User: The target is a bacterial DUF4162 domain-containing protein: MEEASQLCDRVAIIDKGKILMEGEPKKLVADNIGTEVVEIRLEDENQDAILEQLNEFNFTYERAGDTLYLFSNNGKELLHSIVDVKHTQLLHRPATMEDLFLKLTGRGLRE

The starting design is an antibody Fv: VH: EVQLQESGPGLVKPGGSLSLSCAASGFTFSLYQMSWVRQTPERGLEWVAYINDYRGRTYAPSTVKGRFTVSRDNAKNTLYLQMNSLTSEDTAVYYCAAIGFSLGNSLAYWGQGTLVTVSS VL: DIQMTQSPASLSASVGDRVTITCRASENINKNLAWYQQKPGKSPKLLVYNADNLEEGVPSRFSGSGSGTDFSLTISSLQPEDFATYYCQHNFKAPWTFGSGTKLEIK

The predicted pose of the binder on its target:
């Protein structure tokens, strides 16, 4: 995902020489992964327990390294459900094109 | 054009089992969370199963939990519902539906529905 | 479980009338509410999401409102194609329950 494409109305997500998606950045993100991300890194690294605890909520997710990324339009409710779980990192933030790339490919953007 | 198409109608005896399928096209199926919803004139619409987009995380309400299992095959763009230990209370039209993230997690796309009859 | 109480169960109205259908949640669901229209023999169709956002292609005579526990769907000037059954549904916490429906009929 290129920084320069954010100065235009449209961007393209390209992986391995092929266009995976194109359109307005915020709309692409919202349509495919929602508007919010909750990132969590657990002391015991048991990501599956978090997914089970959140079973009643509507979200999707991706794993990258030791971090679990939760994609939702209702990140505050997810956060409230898991805030008391022992963690080394917990972050609630807006979703970005980098998050969409992670979801589509299973890996982060290259530096 | 988005299309969701459930398998044809089914007739099964009480205590029996039935598997439904839903073929999807016109959208990137692997990115969509999916649901099954059933309908009768008496009870209206009832959500009966949810499955995440690719990791197989699922949820079902207590009315069908343990009896209904939802699954998906993203390579075949197909959603499944396995229904076991059926009773006459399970007679309904069953819809497959796709959840729209940008639409407040509402059921954005619906199939045409398929009738499941549980009768002696 | 969150209960959705929809009223009225049925409503008779004439073309051109203004009608309002209500939906009440048993607990605060913020704006996590959708409205669906279903015509006889057809599957439901999404009309309104997040309580007050119209789905693309839905006529502007439809409007949703509400937050918390009390929600409504209003049709400002009823057209012949609007005679259908309307359902609300919350999508806050599973199970994601529907209201019992409101059947809108020609007077």
């Amino acid at each position: 995902m290129e920084e320069a494409s954010q100065l235009c109305d449209r961007v393209a997500i390209i992986d391995k020489g092929k266009i995976l998606m194109e359109g307005e950045p915020k709309k692409l993100v919202a349509d495919n992964i929602g508007t919010e991300v909750v990132e969590i890194r657990l002391e015991d690294e048991n990501q599956d327990a978090i997914l089970e605890q959140l079973n009643e909520f509507n979200f999707t997710y991706e794993r990258a390294g030791d971090t679990l990324y939760l994609f939702s339009n209702n990140g505050k409710e997810l956060l409230h459900s898991i805030v008391d779980v022992k963690h080394t990192q917990l972050l609630h933030r807006p979703a970005t094109m980098e998050d969409l790339f992670l979801k589509l490919t299973g890996r982060g953007l290259r530096e | 054009e988005v299309q969701l198409q459930e398998s044809g109608p089914g007739l099964v005896k009480p205590g029996g089992s039935l598997s439904l399928s839903c073929a999807a096209s016109g959208f990137t199926f692997s990115l969509y969370q999916m649901s099954w919803v059933r309908q009768t004139p008496e009870r209206g619409l009832e959500w009966v199963a949810y499955i995440n987009d690719y990791r197989g995380r699922t949820y079902a309400p207590s009315t069908v939990k343990g009896r209904f299992t939802v699954s998906r095959d993203n390579a075949k763009n197909t959603l499944y519902l396995q229904m076991n230990s059926l009773t006459s209370e399970d007679t309904a039209v069953y819809y497959c539906a796709a959840i729209g993230f940008s639409l407040g997690n509402s059921l954005a796309y619906w199939g045409q529905g398929t009738l499941v009859t549980v009768s002696s | 479980d969150i209960q959705m109480t929809q009223s009225p169960a049925s409503l008779s109205a004439s073309v051109g009338d203004r009608v309002t259908i209500t939906c009440r949640a048993s607990e605060n669901i913020n704006k996590n509410l959708a409205w669906y229209q279903q015509k006889p023999g057809k599957s439901p169709k999404l009309l309104v999401y997040n309580a007050d956002n119209l789905e693309e292609g839905v006529p502007s005579r439809f409007s949703g409102s509400g937050s918390g526990t009390d929600f409504s769907l209003t049709i400002s000037s009823l057209q012949p194609e609007d005679f259908a059954t309307y359902y609300c549904q919350h999508n806050f916490k599973a199970p994601w329950t529907f209201g019992s429906g409101t059947k809108l009929e020609i007077k």

How does it sit?

Model: The structures and binding effects are model predictions, and experiments might show otherwise. Numbering is sequential along each chain, and residues not marked heavy or light belong to the target.

Heavy Tyr50, heavy Asn52 and heavy Arg57 hydrogen-bond to the backbone of the target's Asn55–Phe59 loop, which light CDR3 also touches. Heavy Asp53 forms a salt bridge with Lys103, and heavy Phe101 rests against Asn32, Ile33, Gly34 and Thr60. Each trial is compared with the parent, the best design so far.

User: What does heavy p.Gln33Ala/heavy p.Asn52Lys/light p.Lys93Gly do?

Model: Predicted affinity falls. In the parent, heavy Gln33 hydrogen-bonds to Asn58, heavy Asn52 to the Phe59 backbone, and light Lys93 leans on Phe57. The variant cannot be placed reliably, and no single swap can be blamed.

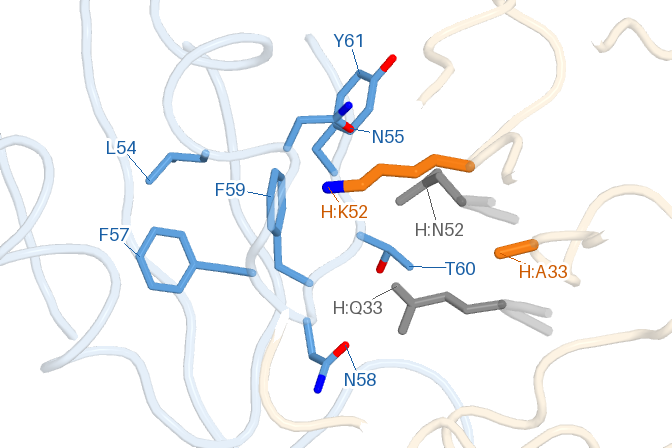
Heavy p.Gln33Ala/p.Asn52Lys near Asn58, Phe59 and Tyr61, with old side chains gray, new ones orange and target residues blue. Throughout, dashed lines are the polar contacts of just the one model drawn; a bond that most other predictions lack is treated as absent in the text.

User: And heavy p.Gln33Asp/heavy p.Tyr54Ile/light p.Lys93Ser?

Model: It is inferior by the score. Heavy Tyr54 hydrogen-bonds to Glu62, which an isoleucine side chain cannot do, and the residues touching Asn58 and Phe57 shorten. With the pose uncertain, these are only possible causes.

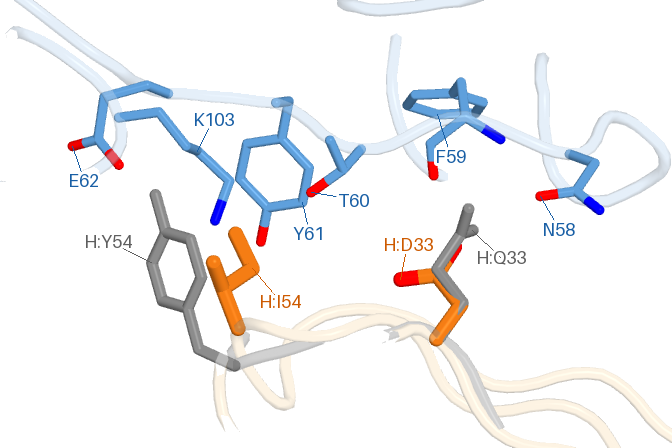
Heavy p.Gln33Asp/p.Tyr54Ile overlaid on the parent's pose, near Asn58, Glu62 and Lys103.

User: What about heavy p.Asp53Thr/p.Phe101Gln/p.Asn105His?

Model: Computed binding goes down. The swaps remove the charge facing Lys103 and the ring against Ile33, and alter a neighbor of Asn58. No dependable pose shows which matters.

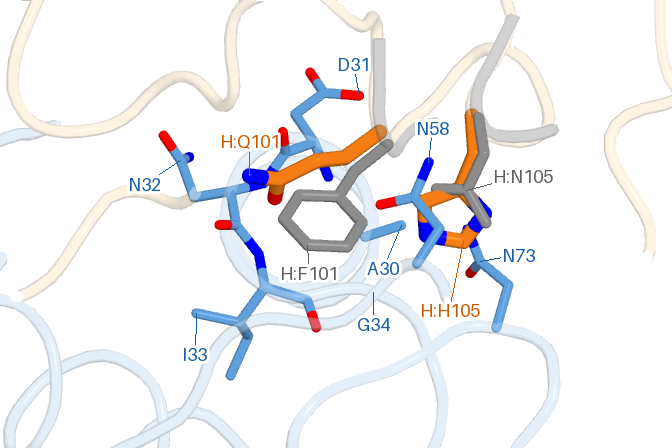
Heavy p.Phe101Gln/p.Asn105His overlaid on the parent's pose, near Ile33, Asn58 and Asn73.

User: How does heavy p.Asn52Glu fare?

Model: Predicted affinity holds about level, so the parent stays. Asparagine bonds to the Phe59 backbone, whereas the longer glutamate bonds to the Tyr61 backbone and touches Thr60. Nearby, heavy Asp53 loses its bond to Thr60, while light Asn30 gains one to Glu77. The exchanges may cancel.

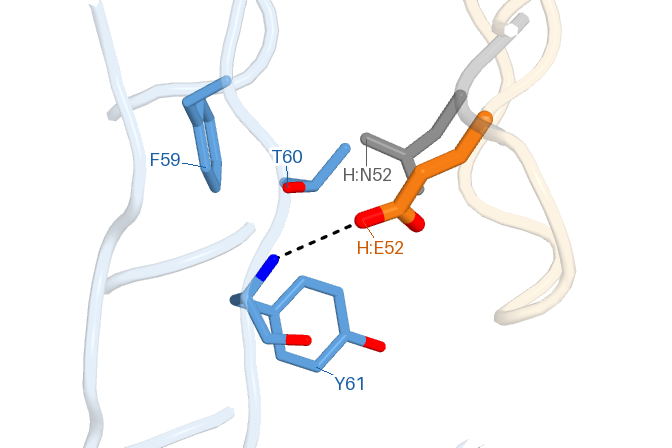
Heavy p.Asn52Glu beside Phe59, Thr60 and Tyr61.

User: And heavy p.Ser102Glu?

Model: This swap is inferior by the score. Serine hydrogen-bonds to Asp31, so a larger, negative side chain there may be repelled, though its placement is unresolved.

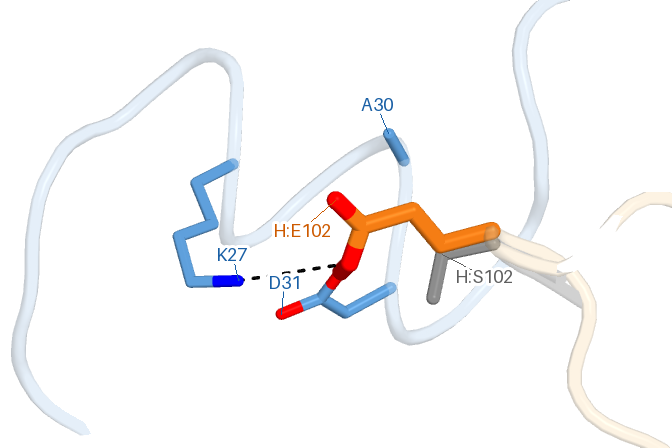
Heavy p.Ser102Glu with Lys27, Ala30 and Asp31.

User: What happens with heavy p.Asp53Gln?

Model: Predicted affinity falls. Aspartate bonds to Thr60 and pairs with Lys103. The new pose is unreliable, but neutral glutamine cannot make that salt bridge, which suggests the charge matters.

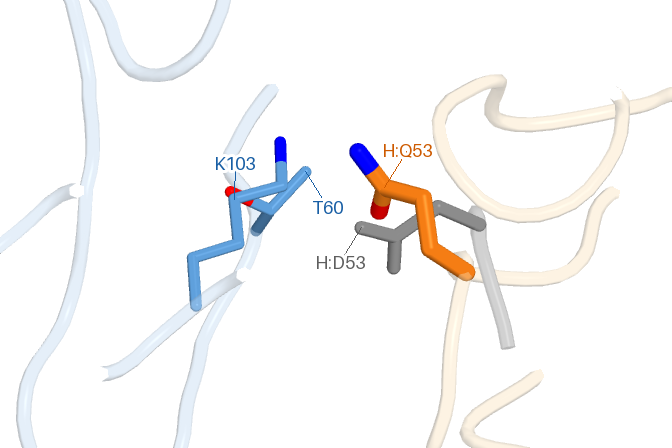
Heavy p.Asp53Gln with Thr60 and Lys103.

User: What about heavy p.Tyr54Arg/p.Ser102Gly?

Model: Computed binding goes up sharply, and this becomes the parent. Heavy Arg54 replaces tyrosine's hydrogen bond to Glu62 with a salt bridge and touches Tyr61, despite the positive Lys103 nearby. Heavy Gly102 gives up serine's bond and only grazes Ala30 and Asp31. Better charge pairing or reduced crowding could explain the gain, but neither swap is tested alone.

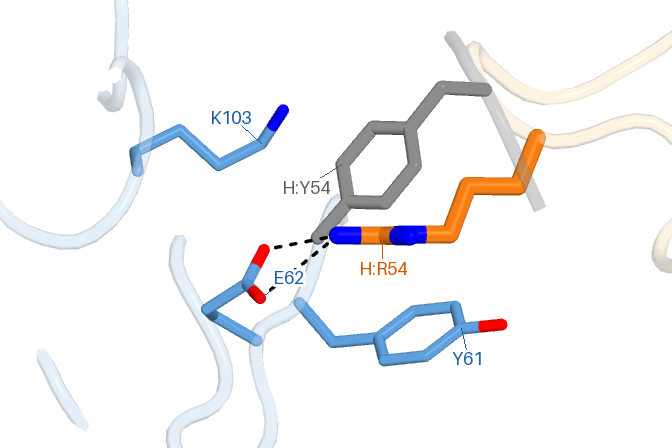
Heavy p.Tyr54Arg among Tyr61, Glu62 and Lys103.

User: And heavy p.Gln33Thr?

Model: Computed binding goes down. Glutamine lies against Thr60 in this parent, while threonine bonds to Asn58 instead, and heavy Asn52 loses its bond to the Phe59 backbone. Glutamine's longer reach may fit better.

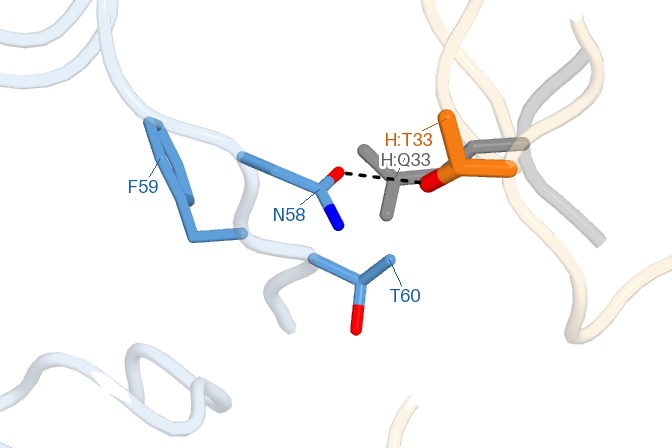
Heavy p.Gln33Thr beside Asn58, Phe59 and Thr60.

User: What does light p.Ala94Val do?

Model: Predicted affinity falls steeply. Both residues touch Glu56 and share a backbone-to-backbone hydrogen bond with it, so the contacts do not explain the loss.

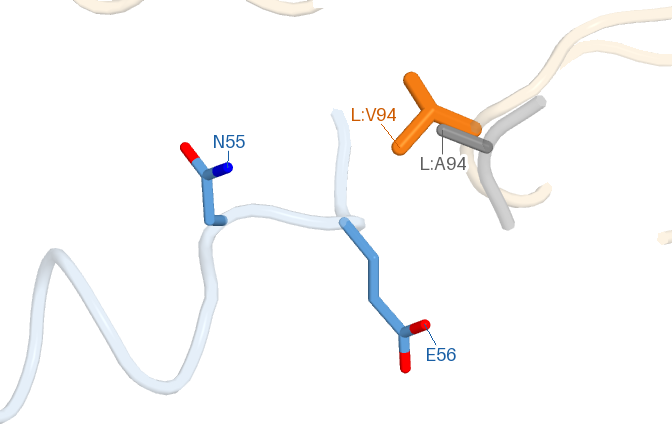
Light p.Ala94Val next to Asn55 and Glu56.

User: And light p.Ala94Lys/p.Trp96Asn?

Model: The pair is roughly equal by the score and is not kept. Lysine retains the Glu56 contacts and adds bonds to the Asn55 and Phe57 backbones, while asparagine loses most of tryptophan's contact with Asn58. A gain may offset a loss, and size alone seems not to be valine's problem.

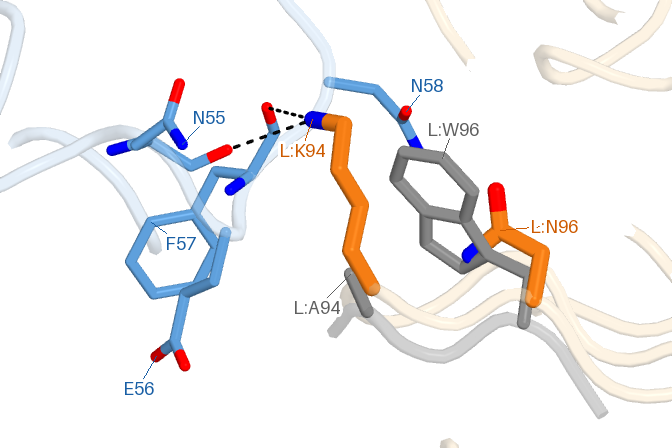
Light p.Ala94Lys/p.Trp96Asn along Asn55, Glu56, Phe57 and Asn58.

User: How does heavy p.Asn52Asp/p.Arg55Gly/p.Gly100Asn fare?

Model: It is superior by the score, and all three swaps carry forward. Heavy Asn100 gains contact with Asp31. Heavy Asp52 loses the Phe59 backbone bond and just brushes Phe59 and Tyr61, while heavy position 55 has no stable contact before or after. These changes do not clearly explain the gain or single out a swap.

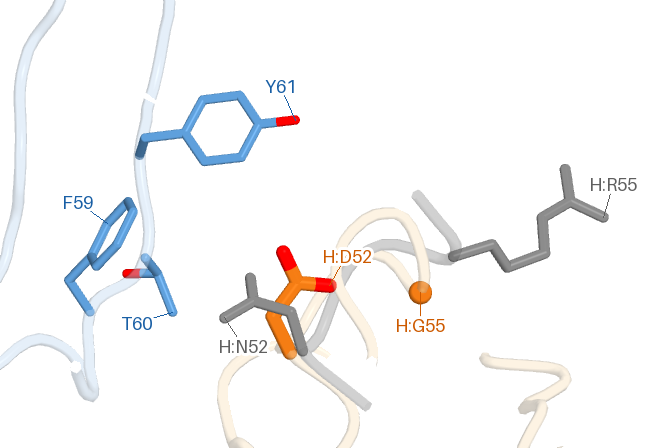
Heavy p.Asn52Asp/p.Arg55Gly near Phe59, Thr60 and Tyr61.

User: What about heavy p.Arg57Tyr?

Model: Computed binding goes down a long way. Arginine bonds to the Phe57 and Phe59 backbones and lies against Phe59 and Tyr61, whereas tyrosine only touches Asn55. A rigid ring probably cannot replace a flexible side chain whose tip donates hydrogen bonds to backbone carbonyls.

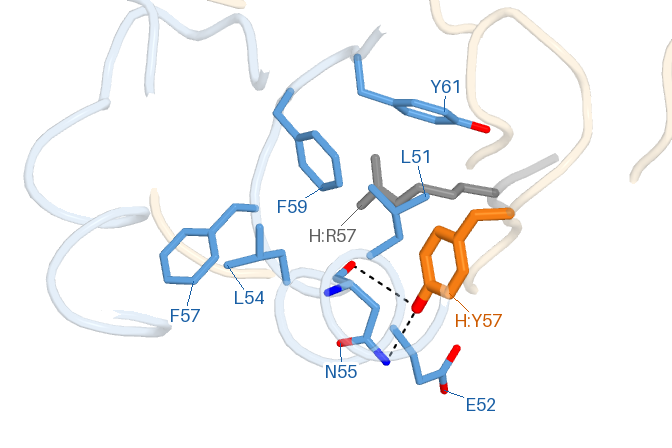
Heavy p.Arg57Tyr with Asn55, Phe57, Phe59 and Tyr61.

User: And heavy p.Arg57Met/p.Gly102Arg?

Model: This variant is far inferior by the score. Methionine nestles against Leu51, Asn55, Phe59 and Tyr61 but loses the backbone bonds. Heavy Arg102 keeps glycine's backbone bond to Ala30 and gains a salt bridge with Asp31, though it nears the positive Lys27. Either swap could hurt, but the result fits a need for hydrogen bonding at heavy position 57.

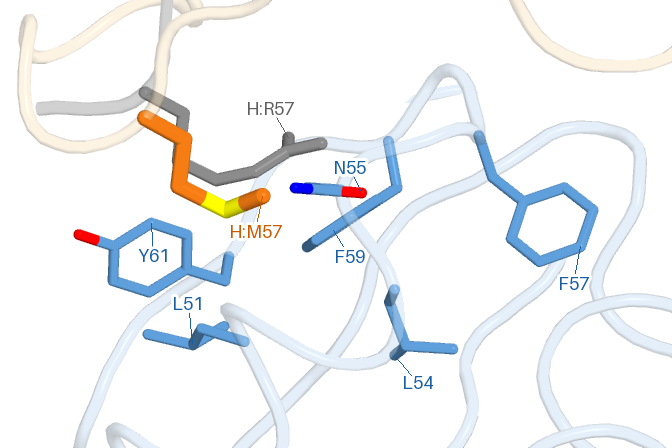
Heavy p.Arg57Met with Leu51, Asn55, Phe59 and Tyr61.

User: What happens with heavy p.Asp52Ser?

Model: Predicted affinity falls. Aspartate's faint contact with Phe59 and Tyr61 disappears, and heavy Asn100 leaves Asp31, although other bonds form. With so little direct contact, the effect may be indirect.

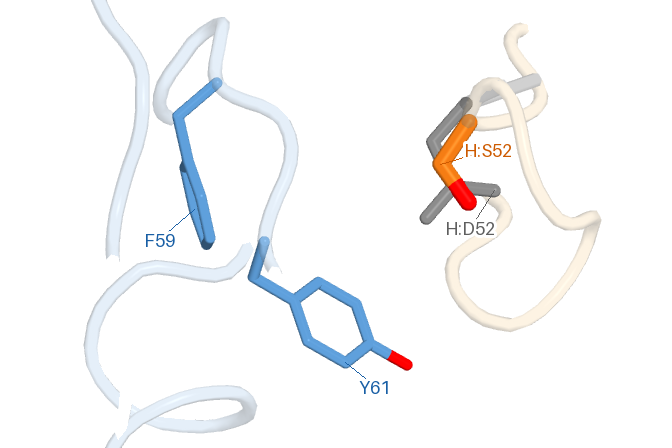
Heavy p.Asp52Ser near Phe59 and Tyr61.

User: And heavy p.Tyr32Lys?

Model: Predicted affinity rises, making this the parent. Tyrosine hardly reaches Asp31 and Asn32, whereas lysine hydrogen-bonds to the Asp31 backbone. Heavy Gln33 also bonds to Asn58, while heavy Asn100 loses its Asp31 contact. A flexible, positive donor plausibly suits this acidic spot.

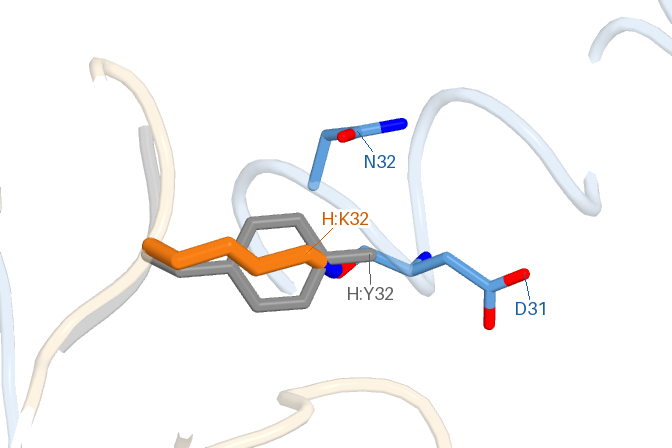
Heavy p.Tyr32Lys beside Asp31 and Asn32.

User: What does heavy p.Arg57Tyr/p.Phe101Ile do?

Model: Computed binding goes down sharply. Tyrosine finds no lasting contact, forfeiting arginine's bonds to the Asn55, Phe57 and Phe59 backbones. Isoleucine keeps Ile33, Gly34 and the backbone bond to Asn73, but trades Phe59 and Thr60 for Ser72. The tyrosine swap is very costly alone in an earlier parent, so isoleucine's share is unclear.

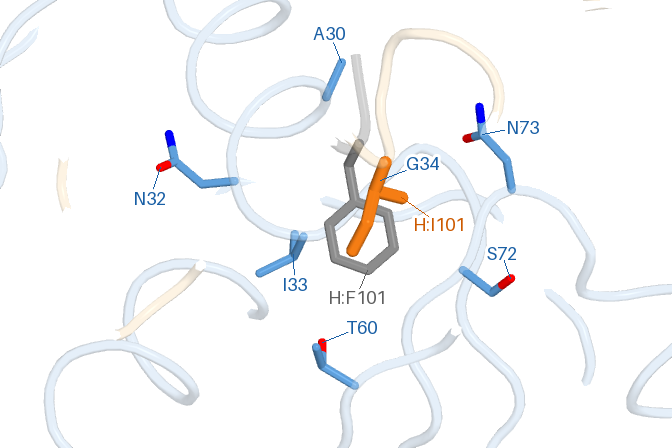
Heavy p.Phe101Ile among Ile33, Gly34, Thr60, Ser72 and Asn73.

User: Which design is best overall?

Model: The one carrying heavy p.Tyr32Lys/p.Asn52Asp/p.Tyr54Arg/p.Arg55Gly/p.Gly100Asn/p.Ser102Gly, with the light chain unchanged. It is far superior to the start by the score, and its interface is modelled with confidence.

Its sequence is: VH: EVQLQESGPGLVKPGGSLSLSCAASGFTFSLKQMSWVRQTPERGLEWVAYIDDRGGRTYAPSTVKGRFTVSRDNAKNTLYLQMNSLTSEDTAVYYCAAINFGLGNSLAYWGQGTLVTVSS VL: DIQMTQSPASLSASVGDRVTITCRASENINKNLAWYQQKPGKSPKLLVYNADNLEEGVPSRFSGSGSGTDFSLTISSLQPEDFATYYCQHNFKAPWTFGSGTKLEIK

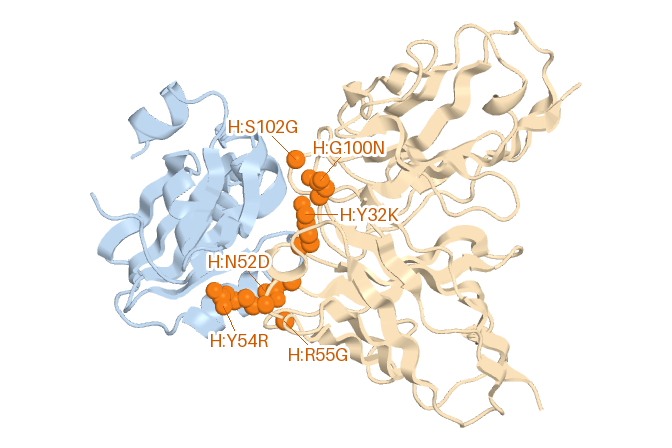
The whole final complex, with the target pale blue, the binder pale orange and side chains that differ from the start as orange spheres.

User: What does this target want from a binder?

Model: The predictions favor hydrogen bonds to its exposed backbone, above all from arginine at heavy 57 along the Asn55–Phe59 loop, and also from lysine at heavy 32 to Asp31. They favor aspartate at heavy 53 facing Lys103, glutamine at heavy 33 beside Asn58 and Thr60, and aspartate over serine at heavy 52.

Arginine at heavy 54, facing Glu62, and glycine at heavy 102 are supported as a pair. Phenylalanine at heavy 101 supplies packing around Ile33 and Thr60, though no trial isolates it.

The predictions argue against tyrosine and probably methionine at heavy 57, glutamate at heavy 102 beside Asp31, and valine at light 94, where alanine fits against Glu56.